Client: The target is the SUKH-4 immunity protein of a Flavobacterium toxin-antitoxin system.

Target sequence: MSLTEIQKYYSDSLVKFKDSNLIDGLSKETTYILYQIGLPNHHTFGGDYEFFGNVELLDNKYLKFGTKNTFFNEPFALCIDIKTEKIIGRTHYSEEILTYTINKDLKTYLEYIYTFTRFHHEIKIPQTLGEYYLNHKKYAHELKNRLISVEKNDVNTDFWHSSIEEMELGFI

Starting minibinder: MKTAIEIVREHRREMDKLWIERYSEKKRAGEPLDGLSPREIFSPEDIAERIVVFDQFLRDLREAEA

Folding the sequences together gives this model.
Amino acid sequence: MSLTEIQKYYSDSLVKFKDSNLIDGLSKETTYILYQIGLPNHHTFGGDYEFFGNVELLDNKYLKFGTKNTFFNEPFALCIDIKTEKIIGRTHYSEEILTYTINKDLKTYLEYIYTFTRFHHEIKIPQTLGEYYLNHKKYAHELKNRLISVEKNDVNTDFWHSSIEEMELGFI
Amino acid sequence: MKTAIEIVREHRREMDKLWIERYSEKKRAGEPLDGLSPREIFSPEDIAERIVVFDQFLRDLREAEA
Repeated sequence: MSLTEIQKYYSDSLVKFKDSNLIDGLSKETTYILYQIGLPNHHTFGGDYEFFGNVELLDNKYLKFGTKNTFFNEPFALCIDIKTEKIIGRTHYSEEILTYTINKDLKTYLEYIYTFTRFHHEIKIPQTLGEYYLNHKKYAHELKNRLISVEKNDVNTDFWHSSIEEMELGFI
Repeated sequence: MKTAIEIVREHRREMDKLWIERYSEKKRAGEPLDGLSPREIFSPEDIAERIVVFDQFLRDLREAEA
């Protein structure tokens, strides 16, 4: 899988970041993806994710680059941890801020959401949502195997580990 | 009458709500949080309830698409 393949798949729907004030310390690859490749608005287990082409530094630590539709009236921030470049979810619940790991870096995140999107496009052609959920165990295993083929360790992150097992159980 | 898409959105929203509630409870209790599976986050009672919810959800989906 290549960034060129991903660019061809999404075509004009990739949202490029336009913030002229780059954050020092981000890798060339992360910068290239944000400002030259772009990111697609997309759906995964956690909801509908959106990008607006700008970044916001939170707590001198997390670079917010996206959001999603939330529940509970709490804000959600899709972030890059500046020190590690891990992709994290940051959500408010009650009086707490919860963080959880999604992917090891932005490239793997992009590859995972591309793989997720292609997988669901491929299996939806012959079926309804009812048929999809009747096959939830099979599709959870097939999706997990595709993600492992992309990057073998990120299936064990807080987000992907929980989400794939929830899919296997029919919970999501 | 709800559409199939609305039924799925509600199903996922209810699960996201429960996950956040249980994850927050574990954080407040000082429990390890790295890479937790649903079987580690949710009680056996939570899981039993969600299995029943899934059966009804699937019936509702099939009715909406019939």

Consultant: Every structure and binding effect discussed here is predicted by computation, not measured.

Client: Is the binder's E65W mutant going to bind the target worse?

Consultant: Yes, far worse in the prediction. E65, at the end of the binder's second helix, hydrogen-bonds to target T128 and the backbone of L129 and G130. With tryptophan there, the binder cannot be placed reliably, which suggests that those bonds help anchor it.

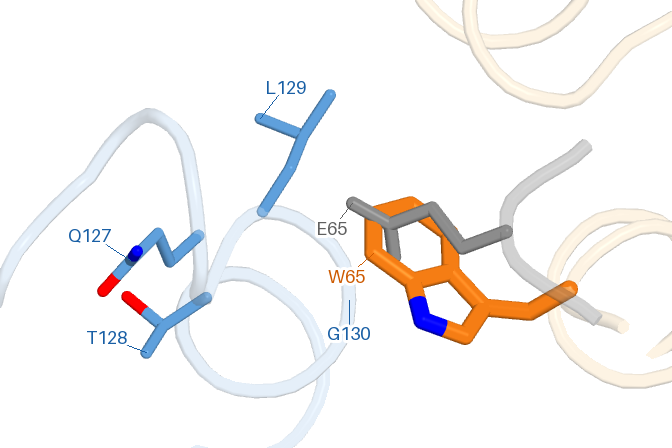
E65W beside target Q127, T128, L129 and G130, with the old side chain gray, the new one orange and target residues blue. Each close-up shows one of several predicted models, with close polar atoms joined by dashes; the discussion ignores those that don't recur across predictions.

Client: What happens to affinity when E65S is introduced instead?

Consultant: Predicted affinity falls steeply, and again no trustworthy pose emerges. Serine can form hydrogen bonds, but it is probably too short, and lacks the charge, to replace a carboxylate against the target backbone at L129 and G130.

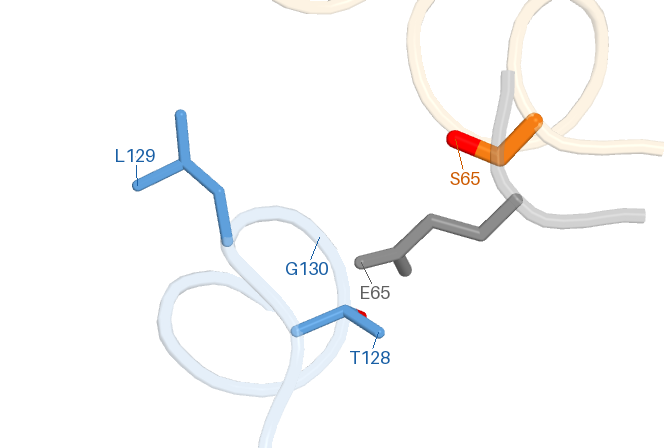
E65S with target T128, L129 and G130.

Client: Would R39S compromise the binder's hold?

Consultant: Unlikely; the hold is predicted to tighten. R39, in the binder's loop, only grazes target L169, whereas serine hydrogen-bonds to target E165 through both side chain and backbone, plausibly securing the loop. Binder W19 and Y23 also gain contact with target Y93. This mutant becomes the incumbent, the design on which further substitutions are made.

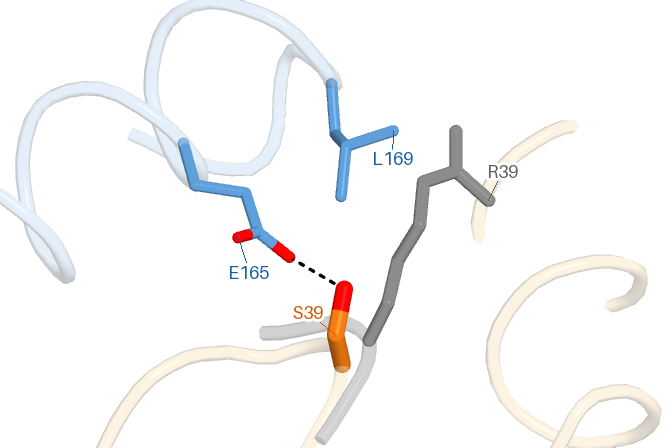
R39S with target E165 and L169.

Client: Is the R50V mutant going to bind worse?

Consultant: No, about equally, according to the prediction. At this second-helix position, arginine and valine both rest against target F171, so a nonpolar contact seems sufficient in this design. The substitution is not kept.

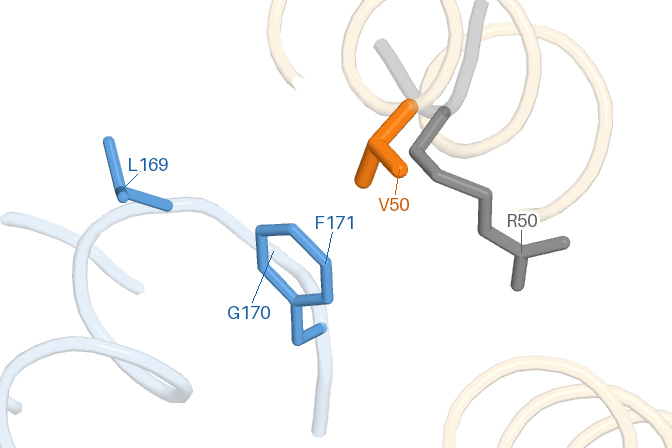
R50V with target L169, G170 and F171.

Client: What does L58F do to affinity?

Consultant: Computed affinity drops sharply. L58, on the binder's second helix, nestles against target G130, Y133 and L134. Phenylalanine keeps G130 and L134 but loses Y133. Both side chains are hydrophobic, so the likely problem is shape, with a flat ring fitting poorly where branched leucine sits.

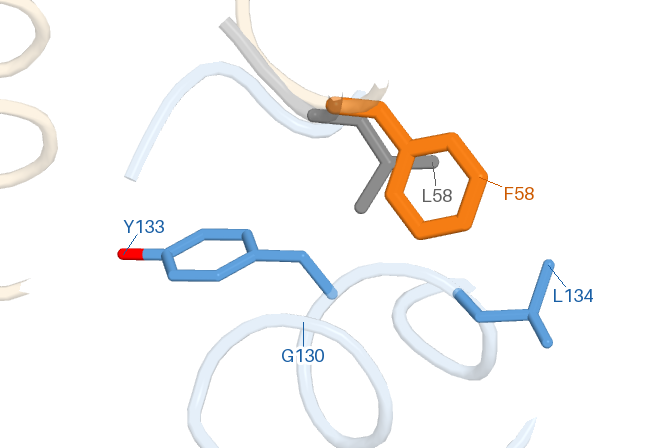
L58F with target G130, Y133 and L134.

Client: Would F57H loosen the hold on the target?

Consultant: Yes, the modelled hold is much weaker. F57, also on the second helix, leans on target Y133, while histidine finds no stable partner. Binder R13 loses its contacts with target F71 too. The smaller, more polar ring probably cannot cover the tyrosine as phenylalanine does.

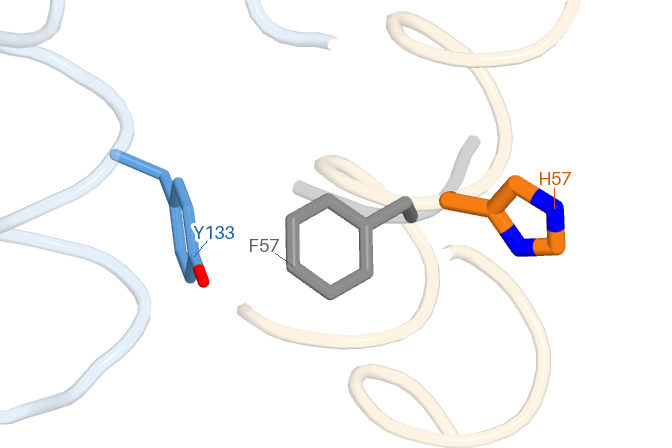
F57H with target Y133.

Client: Will the W19R mutant bind worse than the incumbent?

Consultant: Yes, it is predicted to bind worse. W19, on the binder's first helix, lies against target Y93 and L98. Arginine exchanges those contacts for a salt bridge with target E166, and binder Y23 loses target L98 as well. The charge pair apparently does not repay the lost hydrophobic packing.

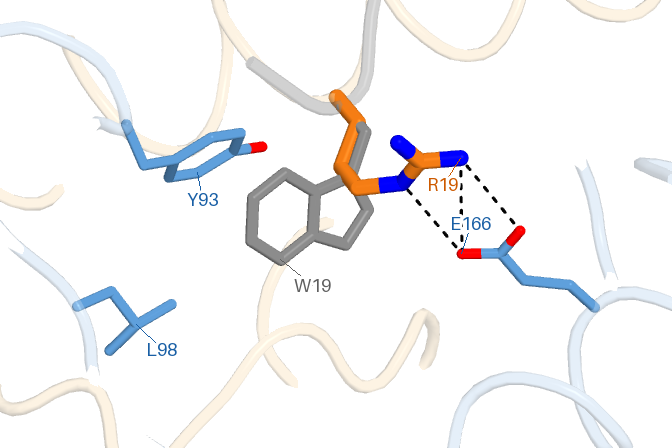
W19R with target Y93, L98 and E166.

Client: How does affinity respond to P38H?

Consultant: It falls a long way in the prediction. P38, in the binder's loop, tucks against target E165, E166, L169 and F171. Histidine replaces all that with a hydrogen bond to E166. Proline's compact ring probably both fills this spot and holds the loop in shape.

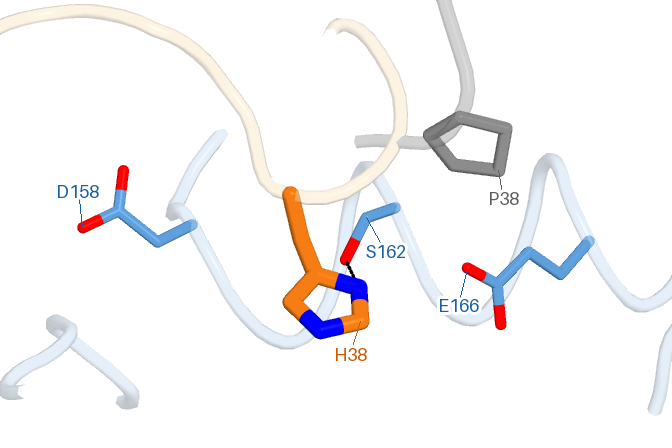
P38H, with the old binder laid onto the new pose, near target D158, S162 and E166.

Client: Is M15Y likely to compromise the hold?

Consultant: No, a tighter hold is expected. M15, on the first helix, touches only target F171 in the incumbent. Tyrosine keeps that contact, extends to target E166 and I172, and hydrogen-bonds to E166. Binder H11 also gains contacts with target F171 and I172. A ring tipped with a hydroxyl seems well suited to a hydrophobic patch with an acidic edge. The incumbent now carries R39S and M15Y.

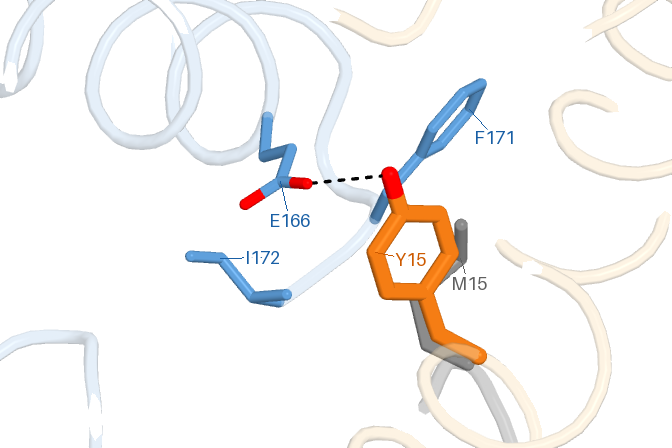
M15Y with target E166, F171 and I172.

Client: Is the L61N mutant going to bind worse?

Consultant: Yes, predicted binding is far worse. L61, on the second helix, sits against target L129, G130 and Y133, whereas asparagine merely brushes L129. Its polar amide is presumably a poor match for this largely nonpolar surface, despite being close to leucine in size.

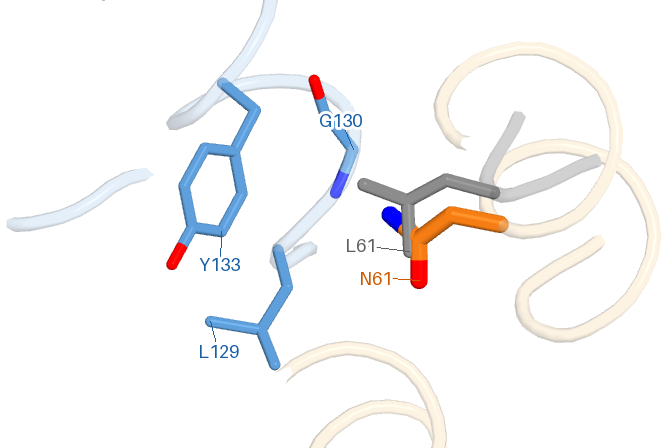
L61N with target L129, G130 and Y133.

Client: What happens to affinity with W19L?

Consultant: Modelled affinity falls. Leucine gives up tryptophan's contacts with target Y93 and L98 and only skims target E166. Taken with the arginine mutant, this suggests that the position needs a broad ring to reach that patch, and that hydrophobicity alone is not enough.

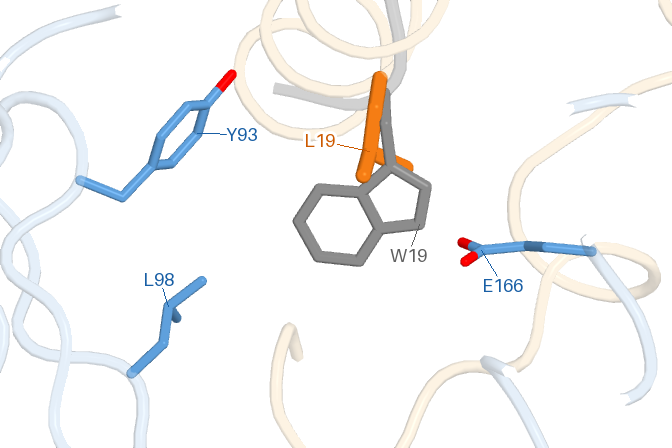
W19L with target Y93, L98 and E166.

Client: Would S37H weaken the binder's grip?

Consultant: Unlikely; the predicted grip stays about the same. S37, in the loop, touches target S162, and histidine adds target H161 and E165. The wider contact brings no clear benefit, so the incumbent keeps serine.

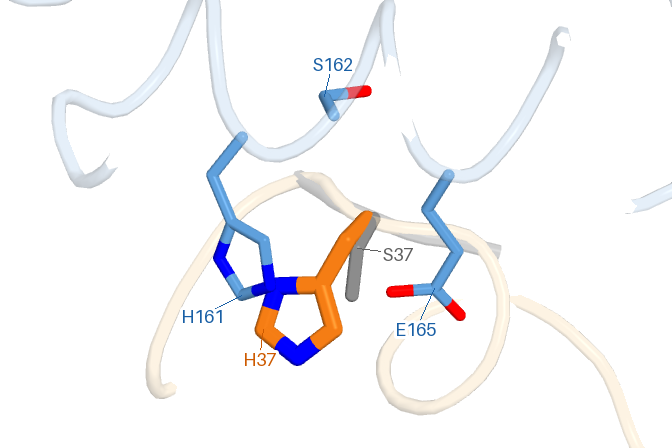
S37H with target H161, S162 and E165.

Client: Does the R12W mutant bind worse?

Consultant: No, it is computed to bind about equally. R12, on the first helix, hydrogen-bonds to the backbone of target F45 and touches F71 and I172. Tryptophan retains F71 and I172, adds target H43 and G46, and hydrogen-bonds to target Y133 instead. Meanwhile binder H11 loses its packing against target F171 and I172, so gains and losses may cancel. Arginine stays.

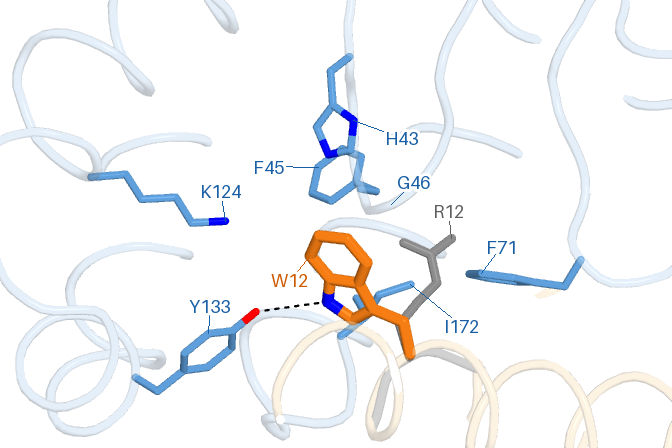
R12W with target H43, F45, G46, F71, Y133 and I172.

Client: What becomes of affinity when P38S is introduced?

Consultant: It is predicted to fall. Serine makes a backbone hydrogen bond to target E165 but loses proline's packing against target E165, E166, L169 and F171. Binder L36 and S39 also lose backbone bonds to target S162 and E165 respectively, as might happen if the loop slackens.

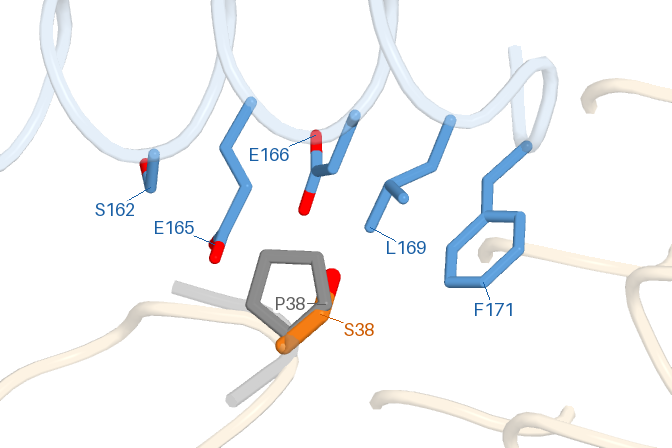
P38S with target S162, E165, E166, L169 and F171.

Client: Would P38Y compromise the hold?

Consultant: Yes, the prediction is a weaker hold. Tyrosine preserves contact with target E165, L169 and F171, though not E166, yet the same neighbouring backbone bonds disappear as with serine. That supports the idea that proline shapes the binder's loop as well as supplying surface.

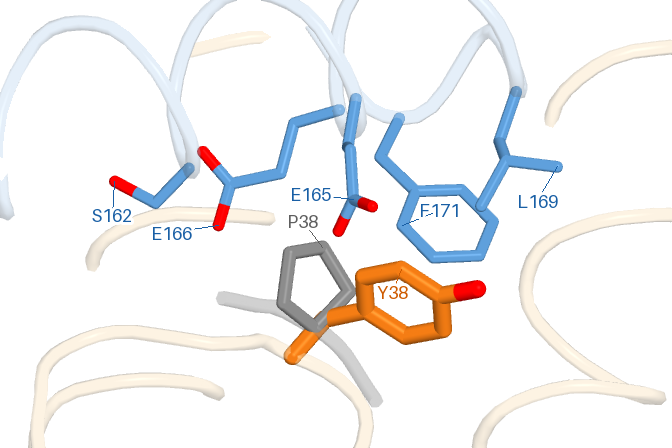
P38Y with target S162, E165, E166, L169 and F171.

Client: Is R50V going to bind worse now that the incumbent carries M15Y?

Consultant: Yes, this time predicted binding is worse. Valine still meets target F171, as arginine does, so the local contact does not explain it. Elsewhere, binder H11 loses target I172 and binder L36 loses target D158, which may contribute. A substitution tolerated in one design can be costly in a close relative.

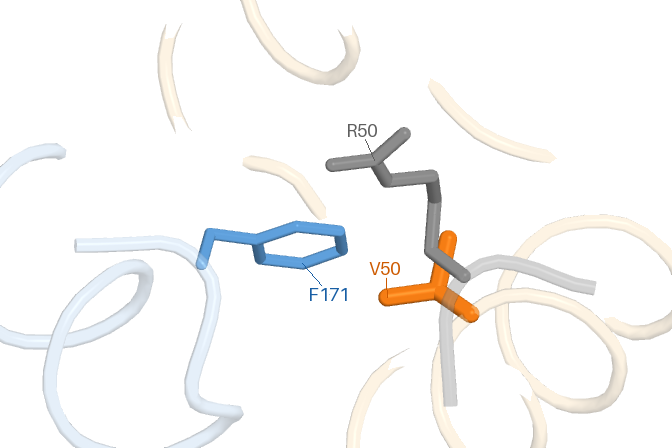
R50V with target F171.

Client: What does S24L do to affinity?

Consultant: Expected affinity holds steady. S24, on the first helix, scarcely reaches target S94, while leucine settles against target Y93 and E96. Binder I20 loses contact with target F72, however, perhaps offsetting the gain. The incumbent is unchanged.

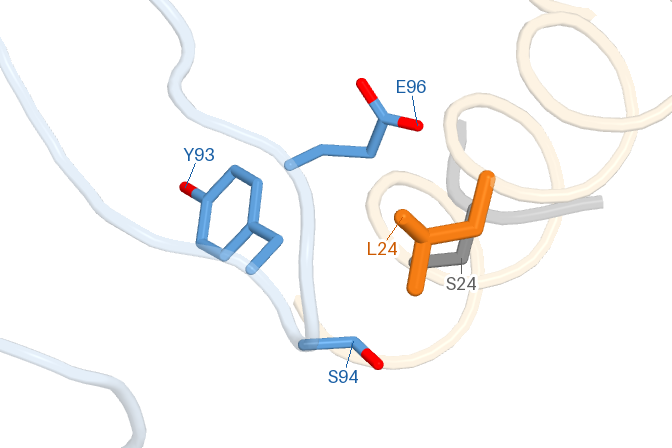
S24L with target Y93, S94 and E96.

Client: Is L36F likely to loosen the hold?

Consultant: No, the modelled hold is much the same. At this loop position, both residues lie against target L98, Y100 and D158, although phenylalanine lacks leucine's backbone hydrogen bond to target S162. The site appears to have room for either, and leucine is retained.

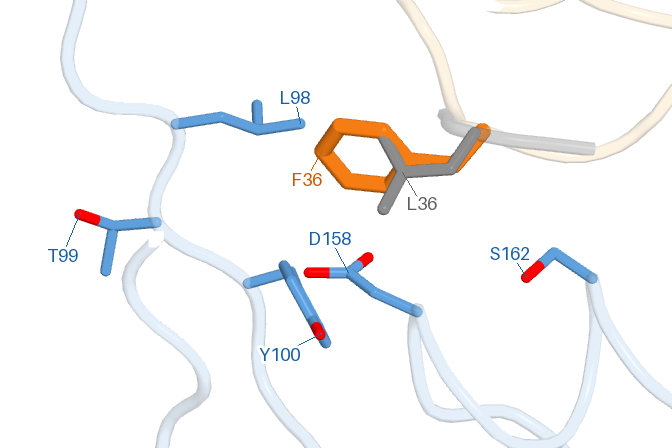
L36F with target L98, Y100, D158 and S162.

Client: Will the E65D mutant bind worse?

Consultant: No, about equally in the prediction, so it is not adopted. Glutamate hydrogen-bonds to the backbone of target L129 and G130; aspartate keeps the G130 bond and makes one to target T128. Set beside tryptophan and serine, this suggests that the carboxylate matters more than its exact reach. Such groups commonly cap the exposed backbone amides at the start of a helix.

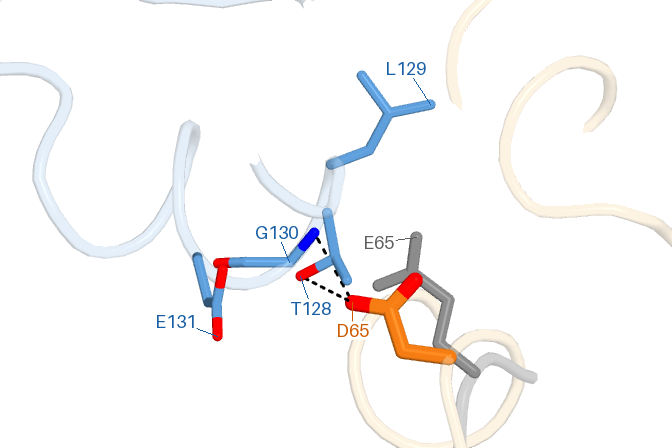
E65D with target T128, L129, G130 and E131.

Client: Which design comes out best overall?

Consultant: The one carrying R39S and M15Y, which is predicted to bind far better than the starting design.

Its sequence is: MKTAIEIVREHRREYDKLWIERYSEKKRAGEPLDGLSPSEIFSPEDIAERIVVFDQFLRDLREAEA

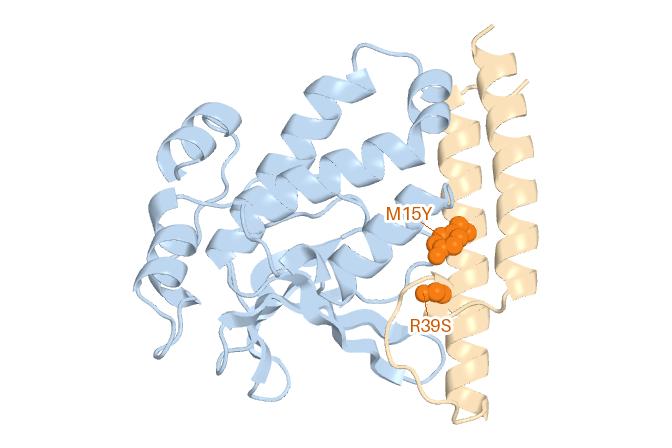
The final complex, with the target pale blue, the binder pale orange and the side chains changed by R39S and M15Y as orange spheres.

Client: So what does this target want from a binder?

Consultant: The predictions favor well-fitted hydrophobic side chains, secured by a few polar anchors. On the binder's second helix, that means aromatic F57 and aliphatic L58 and L61 against the target helix around Y133, with an acidic residue at binder position 65 for the backbone near target G130.

On the first helix, they favor the broad ring of W19 over target Y93 and L98, and tyrosine at position 15 to cover target F171 and I172 while bonding to E166. In the binder's loop, they favor proline at 38 and a small hydrogen-bonding residue, serine, at 39 facing target E165.

Binder positions 12, 24, 36 and 37 each accept the larger residue tried, with no predicted gain, while R50 is best kept alongside Y15. The predictions argue against putting polar residues at the hydrophobic anchors, enlarging L58 to a ring, shrinking W19, replacing P38 or removing the carboxylate at 65.